Q: What surface of the target does this binder cover?

A: A stretch of β-strands and adjoining loops, mixing aromatic, aliphatic and charged side chains, on nicotinic acid mononucleotide adenyltransferase from Flavobacteriales. All structures and outcomes here are model predictions, untested by experiment.

Q: The target sequence, possibly a single domain, is: MRKIVLVLMMLFVGLVYSQEDKKVTYEQKGDLVQATYYYDNGQVEQQGFFKQEKLHGEWKYYNEEGKEIAVGSYNLGKKVGKWTFKNDDSTKEVEYLDGKVINVSEVANSGS

The starting binder, a nanobody, is: EVQLVESGGGLVQAGGSLRLSCVASGIPLSSFETAWYRQPPGNERDWVATIFGRITTYADSVKGRFTVSRDNAKNTLYLQMNSLEPEDTATYYCWDFFGMIWGQGTLVTVSS

In silico complex, binder last:
Amino acid sequence: MRKIVLVLMMLFVGLVYSQEDKKVTYEQKGDLVQATYYYDNGQVEQQGFFKQEKLHGEWKYYNEEGKEIAVGSYNLGKKVGKWTFKNDDSTKEVEYLDGKVINVSEVANSGS
Amino acid sequence: EVQLVESGGGLVQAGGSLRLSCVASGIPLSSFETAWYRQPPGNERDWVATIFGRITTYADSVKGRFTVSRDNAKNTLYLQMNSLEPEDTATYYCWDFFGMIWGQGTLVTVSS
Repeated sequence: MRKIVLVLMMLFVGLVYSQEDKKVTYEQKGDLVQATYYYDNGQVEQQGFFKQEKLHGEWKYYNEEGKEIAVGSYNLGKKVGKWTFKNDDSTKEVEYLDGKVINVSEVANSGS
Repeated sequence: EVQLVESGGGLVQAGGSLRLSCVASGIPLSSFETAWYRQPPGNERDWVATIFGRITTYADSVKGRFTVSRDNAKNTLYLQMNSLEPEDTATYYCWDFFGMIWGQGTLVTVSS
């Protein structure tokens, strides 16, 4: 608890001195920190959690139009489980075990 | 067609510096997660650093010495390597998490 507060205070000290940096917000949620990153146009770029200063839990990534282009999970900095990556033409699903790719599939979007 | 081309490798003395470049075509790097990996001679490919939006992460062995960055106007990923050690000798690869492709690699040799 005390160590987490000190680390967050040191991180936020850097962010506070960059007052034009409207591109990221942080919110403490128990032992997690929820981070939201924004494009210059105000749309969400990516959002997820940190635990012990490492990527953790579900992370979502969006293009500048607000469309989700990637979603997946981390366990303390390593990708785990199913990740989905999207563009206009196809969707790729990648399965990770402890940061290592164990399966890849791609499905063309049904529109032609 | 997504394509990644690494450059900037070479022979360098221990304690020296190099900057690697990875030029992407077919995707805008600003919209996707990209990473540097390295493969030491006779060993497996190891993760080095990742950039996802504005978030950068590093392997413990390079933290504080290496910096990953991106120039969106040139669609180029960089790896600044400082305080190089002979153990950093490897072929360095750029990896794109959307295209699921590697570049051709650039060899870095650190002599003592």

How are variants compared?

A: Each is made from, and judged against, the best design so far, called the baseline. Substitutions are always in the binder, and numbering runs sequentially along each chain. The starting design has no reliable pose, so its contacts are unknown.

Q: Would ordering S31Y, in CDR1, give me a better binder than I have now?

A: No, a worse one is predicted. The pose remains uncertain, so no contact explains why the large aromatic ring fares worse than serine.

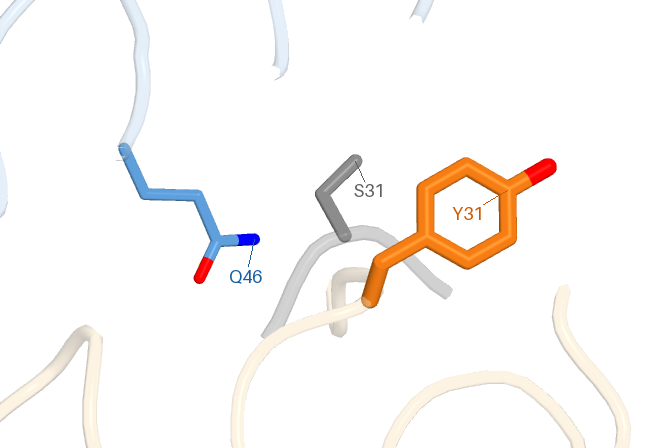
S31Y near target Q46, with the old binder laid onto the new pose; old side chains are gray, new ones orange and target residues blue. Here and below, any dashes link polar atoms that lie close in one sampled model; the text goes by what most predictions agree on, which may be fewer bonds.

Q: Is R54H+F98L, changing CDR2 and CDR3, worse at binding than the baseline?

A: Yes, it is predicted to be worse. It gives up a positive charge and an aromatic ring, but neither loss can be singled out, and the pose is still unresolved.

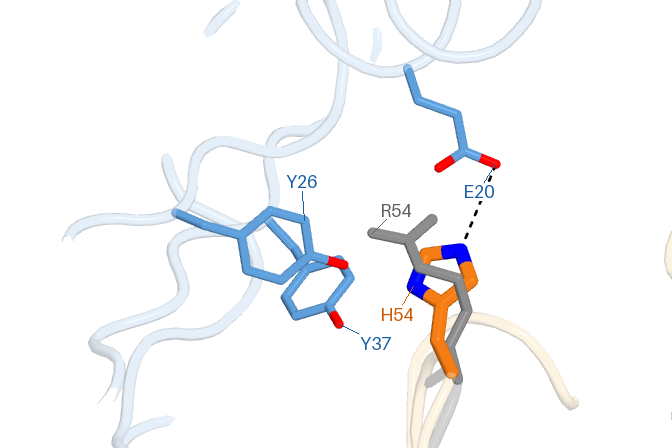
R54H near target E20, Y26 and Y37, with the old binder laid onto the new pose.

Q: Briefly: S30N+R54D, in CDR1 and CDR2, and binding?

A: The pair is predicted to impair it. Binder position 54 reverses its charge, but without a trustworthy pose the cause stays open.

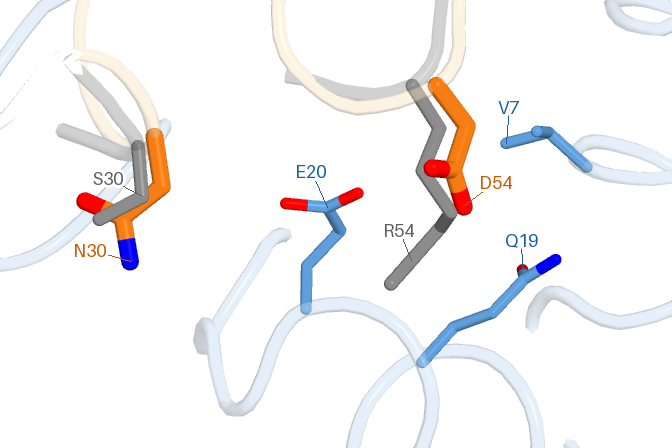
S30N+R54D near target V7, Q19 and E20, with the old binder laid onto the new pose.

Q: Predict the outcome of M100D, in CDR3, on complex formation.

A: Complex formation is predicted to be favoured, and this becomes the baseline. A credible pose appears, with binder D100 grazing target K92. An acid may suit that lysine's neighbourhood better than methionine does, though no salt bridge is seen.

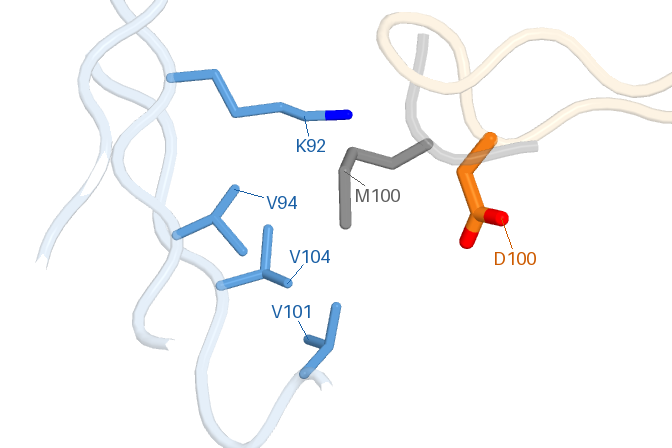
M100D with target K92, V94, V101 and V104.

Q: Binder S31 lightly touches target I69. Would S31D give me a better binder?

A: No, the prediction is a worse one, and the pose becomes uncertain again. So light a contact explains little.

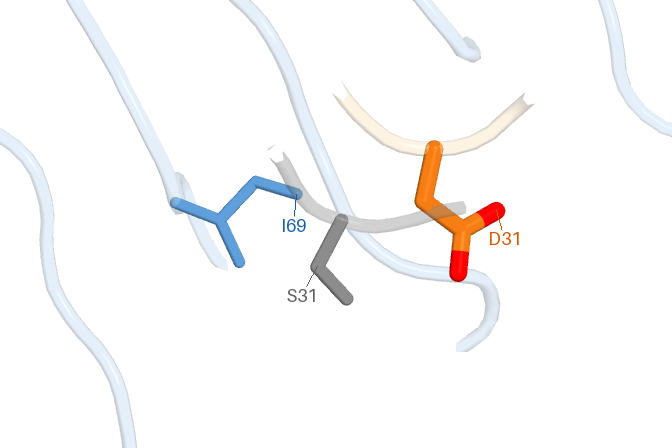
S31D with target I69.

Q: Binder T57, in CDR2, has no lasting target contact. Is the T57E variant worse at binding than the baseline?

A: No, it is predicted to be better, and it is carried forward. The glutamate brushes target L55 and G77. Its extra length probably brings the surface within reach, although these contacts are faint.

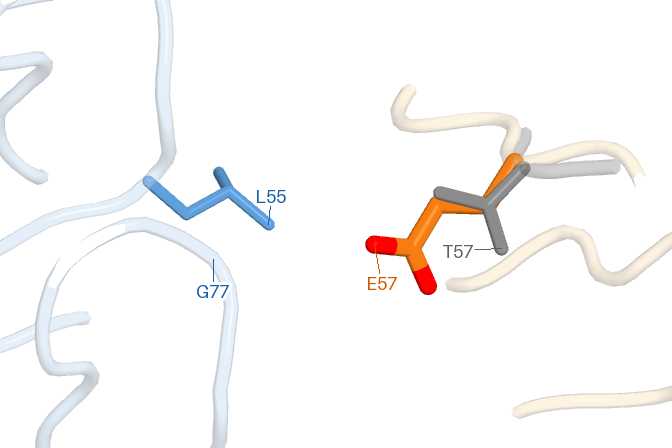
T57E with target L55 and G77.

Q: Binder F98 lies against target F85, N87 and K92, with a backbone hydrogen bond to K92. Briefly: F98S and binding?

A: It is predicted to impair it severely, leaving no dependable pose. In this design the ring seems to supply packing that a small, polar serine cannot replace.

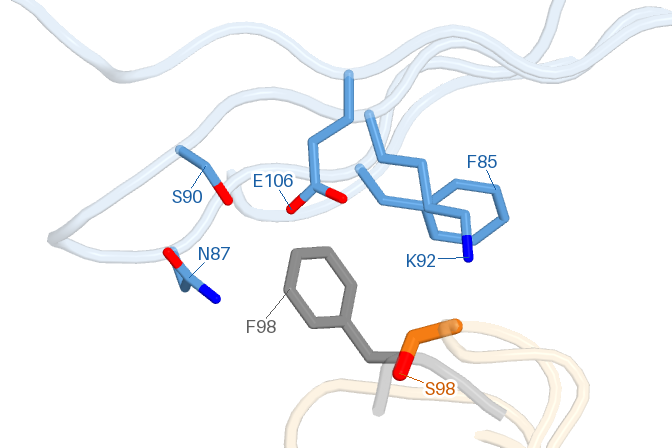
F98S with target F85, N87, S90, K92 and E106.

Q: With T57E in place, binder S31 still just grazes target I69. What does S31D do to complex formation here?

A: Complex formation is predicted to be strongly disfavoured, and the pose is lost. Burying a charge beside isoleucine could be costly in this arrangement, but the contacts don't establish that.

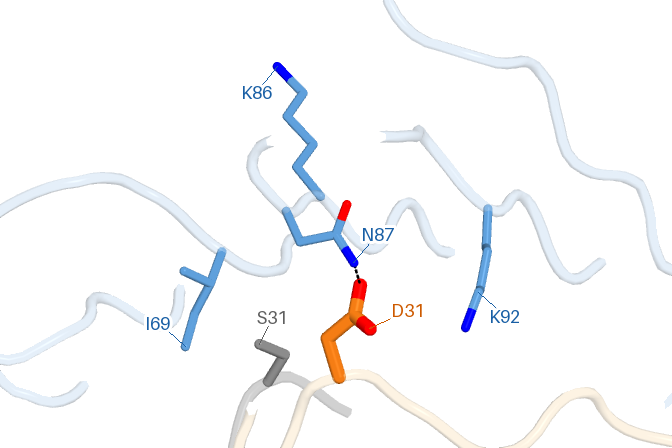
S31D with target I69, K86, N87 and K92.

Q: Binder F32 rests on target I69, F85, K86 and N87, while G99 makes no stable contact. Would ordering F32H+G99S give me a better binder?

A: Yes, a better one is predicted, and both substitutions stay. Neither new residue holds onto the target, but binder S31 now meets target N63, F52 meets target A70, and F98 meets target K86. The loops may settle more favourably, though the credit cannot be divided between the substitutions.

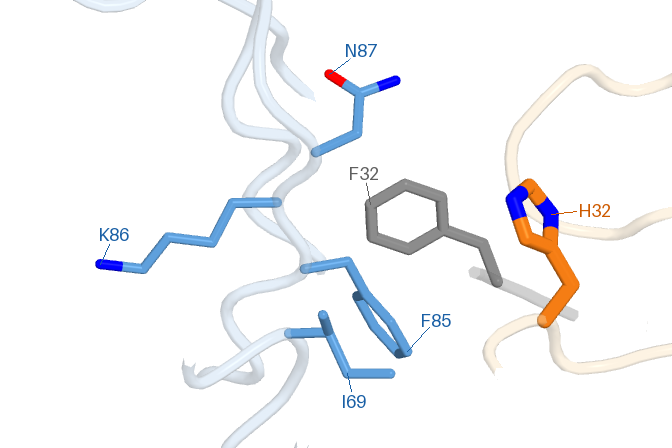
F32H with target I69, F85, K86 and N87.

Q: Binder E33 forms a salt bridge with target K79, and F52 sits against target Y61, I69, A70 and F85. Binder F98 covers target F85, K86, N87 and K92, keeping its backbone hydrogen bond. Is E33D+F52L+F98L worse at binding than the baseline?

A: Yes, far worse in the prediction, with no reliable pose. Each substitution looks conservative, yet the shorter acid may miss the lysine, and leucines lack the flat faces of the rings. Any of these could be responsible.

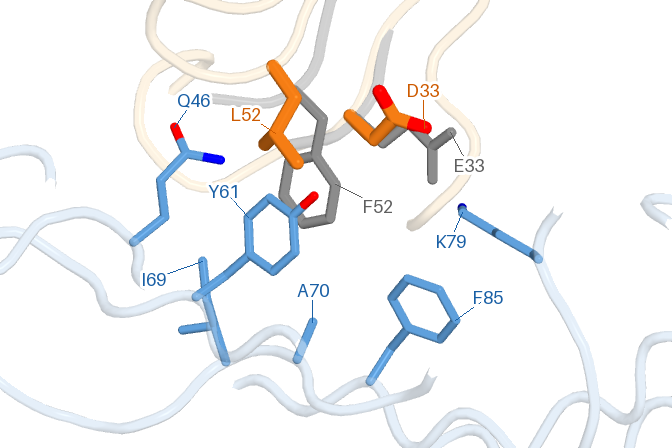
F52L and E33D with target Q46, Y61, I69, A70, K79 and F85, the variant laid onto the earlier design's pose.

Q: Binder S31 contacts target N63, T56 has no regular partner, and F97 leans on target F85 and V94. Briefly: S31D+T56L+F97A and binding?

A: They are predicted to improve it, making a new baseline with a shifted pose. Binder D31 skims target I69, L56 has no lasting contact, and A97 still touches target F85. Binder E33 gains packing on target F85, and E57 packs against and hydrogen-bonds to target Y74.

In exchange, binder R70 loses a salt bridge to target E45, and F98 loses its packing on target N87 and its backbone bond to target K92. Removing the ring at binder position 97 may let the nanobody reseat, but no variant isolates this. The shift may also be why S31D is now tolerated.

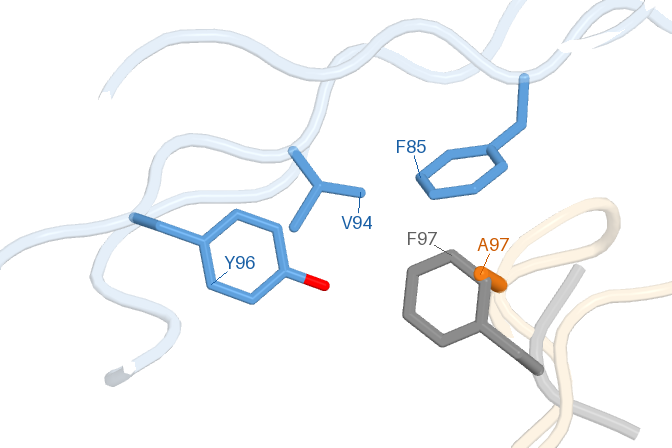
F97A with target F85, V94 and Y96.

Q: Binder R54 lies along target K22 and Y37, with a backbone hydrogen bond to Q46. Binder E57 contacts target L55 and Y74, hydrogen-bonds to Y74 and forms a salt bridge with K79. Predict the outcome of R54Y+E57D on complex formation.

A: It is predicted to be heavily disfavoured, and no clear pose survives. Aspartate may be too short for glutamate's partners, and tyrosine lacks arginine's flexibility and charge. Their effects cannot be separated.

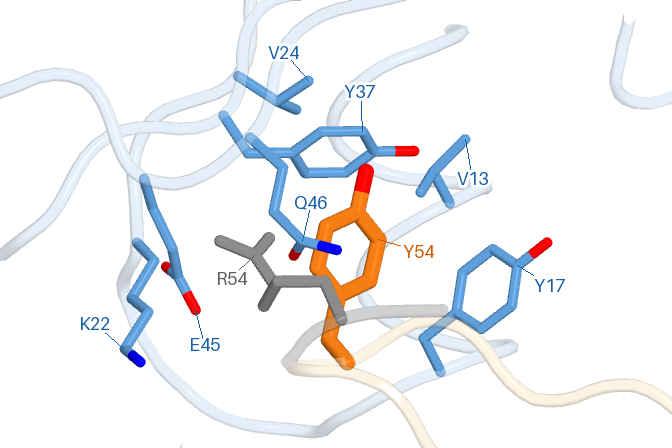
R54Y with target V13, Y17, K22, V24, Y37, E45 and Q46, the variant laid onto the earlier design's pose.

Q: Binder P28 and L29 make no persistent contact. F98 now nestles against target I69, F85 and K86, its backbone hydrogen-bonded to N87. Would P28T+L29I+F98S give me a better binder?

A: No, it is predicted to be worse. The new CDR1 residues also stay clear of the target, and binder S98 keeps only the packing on target F85. The reduced coverage is a plausible cause.

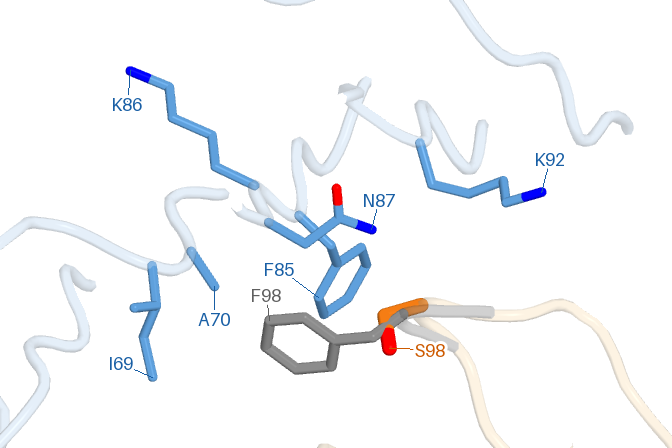
F98S, from P28T+L29I+F98S, with target I69, A70, F85, K86, N87 and K92.

Q: Starting from those same contacts, is F98S alone worse at binding than the baseline?

A: Yes, it is predicted to be much worse. Serine keeps the backbone bond to target N87 but none of the packing, which suggests that this baseline relies on the ring.

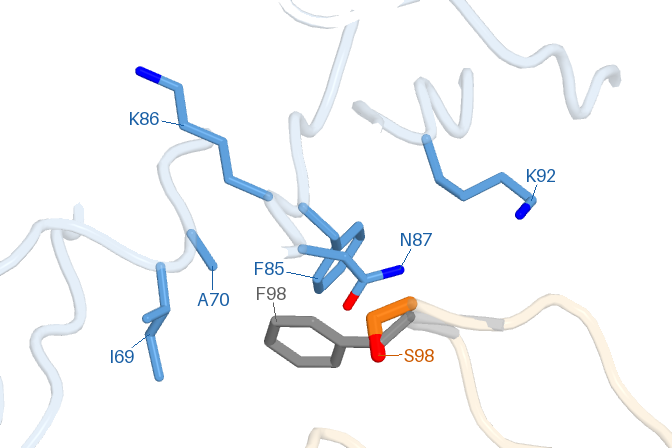
F98S alone with target I69, A70, F85, K86, N87 and K92.

Q: Binder I55, in CDR2, tucks against target Y37, L55 and W59. Briefly: I55P and binding?

A: A large impairment is predicted. Proline reaches only target L55. Binder F52 loses its backbone hydrogen bond to target Q46, and F98 comes off target F85 and K86. New packing of binder E33 on target K79, and binder Y37 on target V101, does not compensate. Proline probably both underfills the hydrophobic patch and distorts the loop.

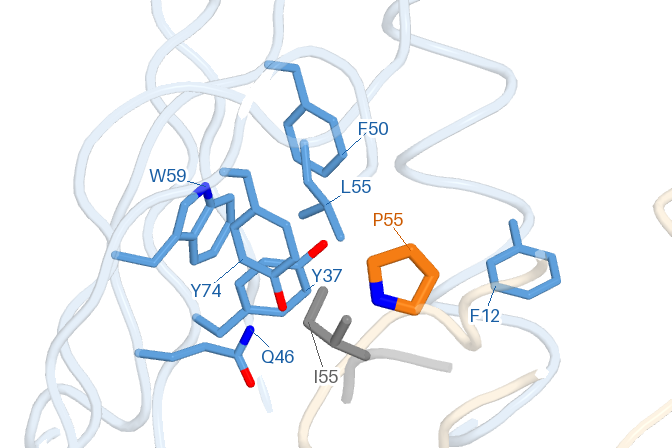
I55P with target F12, Y37, Q46, F50, L55, W59 and Y74.

Q: Binder F98 still has target I69, F85, K86 and N87 as partners. What does F98V do to complex formation?

A: It is predicted to be sharply disfavoured. Valine touches only target F85, and the backbone bond to N87 is gone. Hydrophobicity alone seems insufficient to replace the ring's reach here.

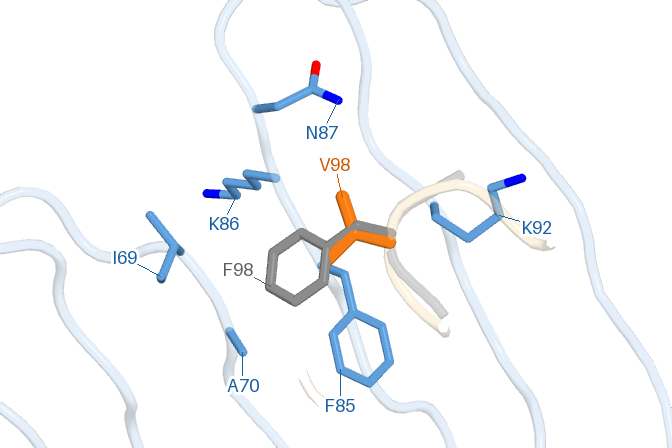
F98V with target I69, A70, F85, K86, N87 and K92.

Q: Binder R54 retains its contacts with target K22, Y37 and Q46, and D100 sits against target K92 and V104. Would ordering R54N+D100Y give me a better binder?

A: No, a far worse one is expected, with no convincing pose. Asparagine lacks arginine's length, while tyrosine puts a bulky neutral ring in place of an acid beside a lysine. Either or both may matter.

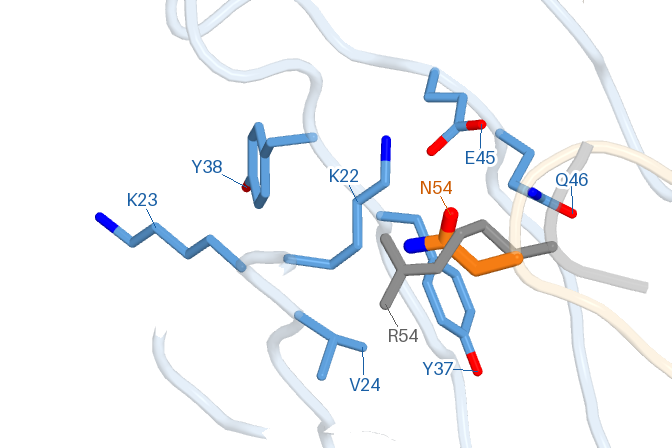
R54N with target K22, K23, V24, Y37, Y38, E45 and Q46.

Q: Binder P28 and T34 have no consistent target contact, while F98 packs against target I69, F85 and K86 and hydrogen-bonds to N87. Is P28T+T34L+F98S worse at binding than the baseline?

A: No, it is predicted to be better, and all three are kept. Binder T28 and L34 stay off the target, while S98 holds both the packing on target F85 and the backbone bond to N87. Binder D31 settles onto target I69, although E57 loses its salt bridge to target K79 and A97 leaves target F85.

Since F98S fares poorly alone and with P28T+L29I, T34L may be what makes the difference, perhaps by supporting the loops from within. It is never tried alone, and the contacts don't fully explain the gain.

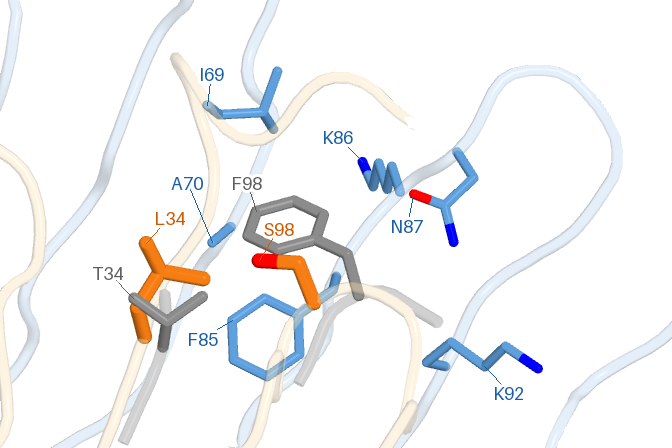
F98S and T34L with target I69, A70, F85, K86, N87 and K92.

Q: Which design is best overall?

A: That last variant, which has a confident modelled interface and is predicted to bind far better than the start. It carries P28T+S31D+F32H+T34L+T56L+T57E+F97A+F98S+G99S+M100D.

Its sequence is: EVQLVESGGGLVQAGGSLRLSCVASGITLSDHELAWYRQPPGNERDWVATIFGRILEYADSVKGRFTVSRDNAKNTLYLQMNSLEPEDTATYYCWDASSDIWGQGTLVTVSS

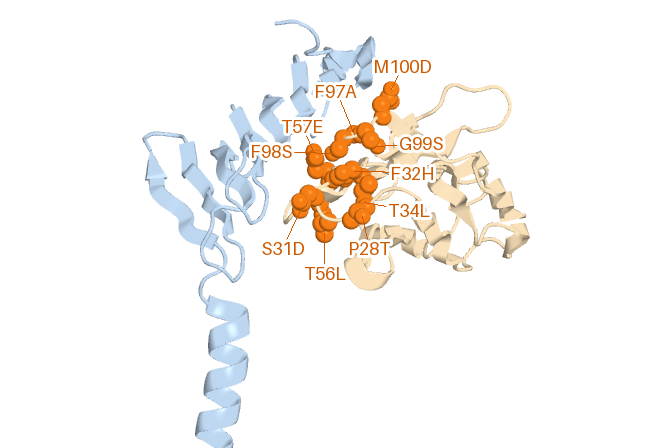
The whole final complex, with the target pale blue, the binder pale orange and side chains that differ from the start as orange spheres.

Q: What does this target want from a binder?

A: The predictions favour a CDR2 that combines nonpolar packing with long, charged side chains. Aromatic F52 covers target Y61, A70 and F85, and branched I55 fits against target Y37, L55 and W59. Binder R54 packs on target Y37 and Q46, forms a salt bridge with E45 and hydrogen-bonds to the backbone of Y38. The backbones of binder F52 and R54 both bond to target Q46.

Acids are favoured around this core: binder E33 pairs with target K79, E57 hydrogen-bonds to target Y74, and D100 lies against target V104. Binder W95 adds a broad hydrophobic contact with target V94 and V101, though it is never varied.

The predictions argue against proline at binder position 55 and, less directly, against replacing R54 or F52 or shortening E33 or E57, changes seen only in combinations. Binder positions 31 and 98 depend on context: D31 and S98 are each disfavoured alone, yet belong to the best predicted design. Avoid shrinking the ring at 98 without accompanying changes, and keep that position's contacts with target F85 and N87.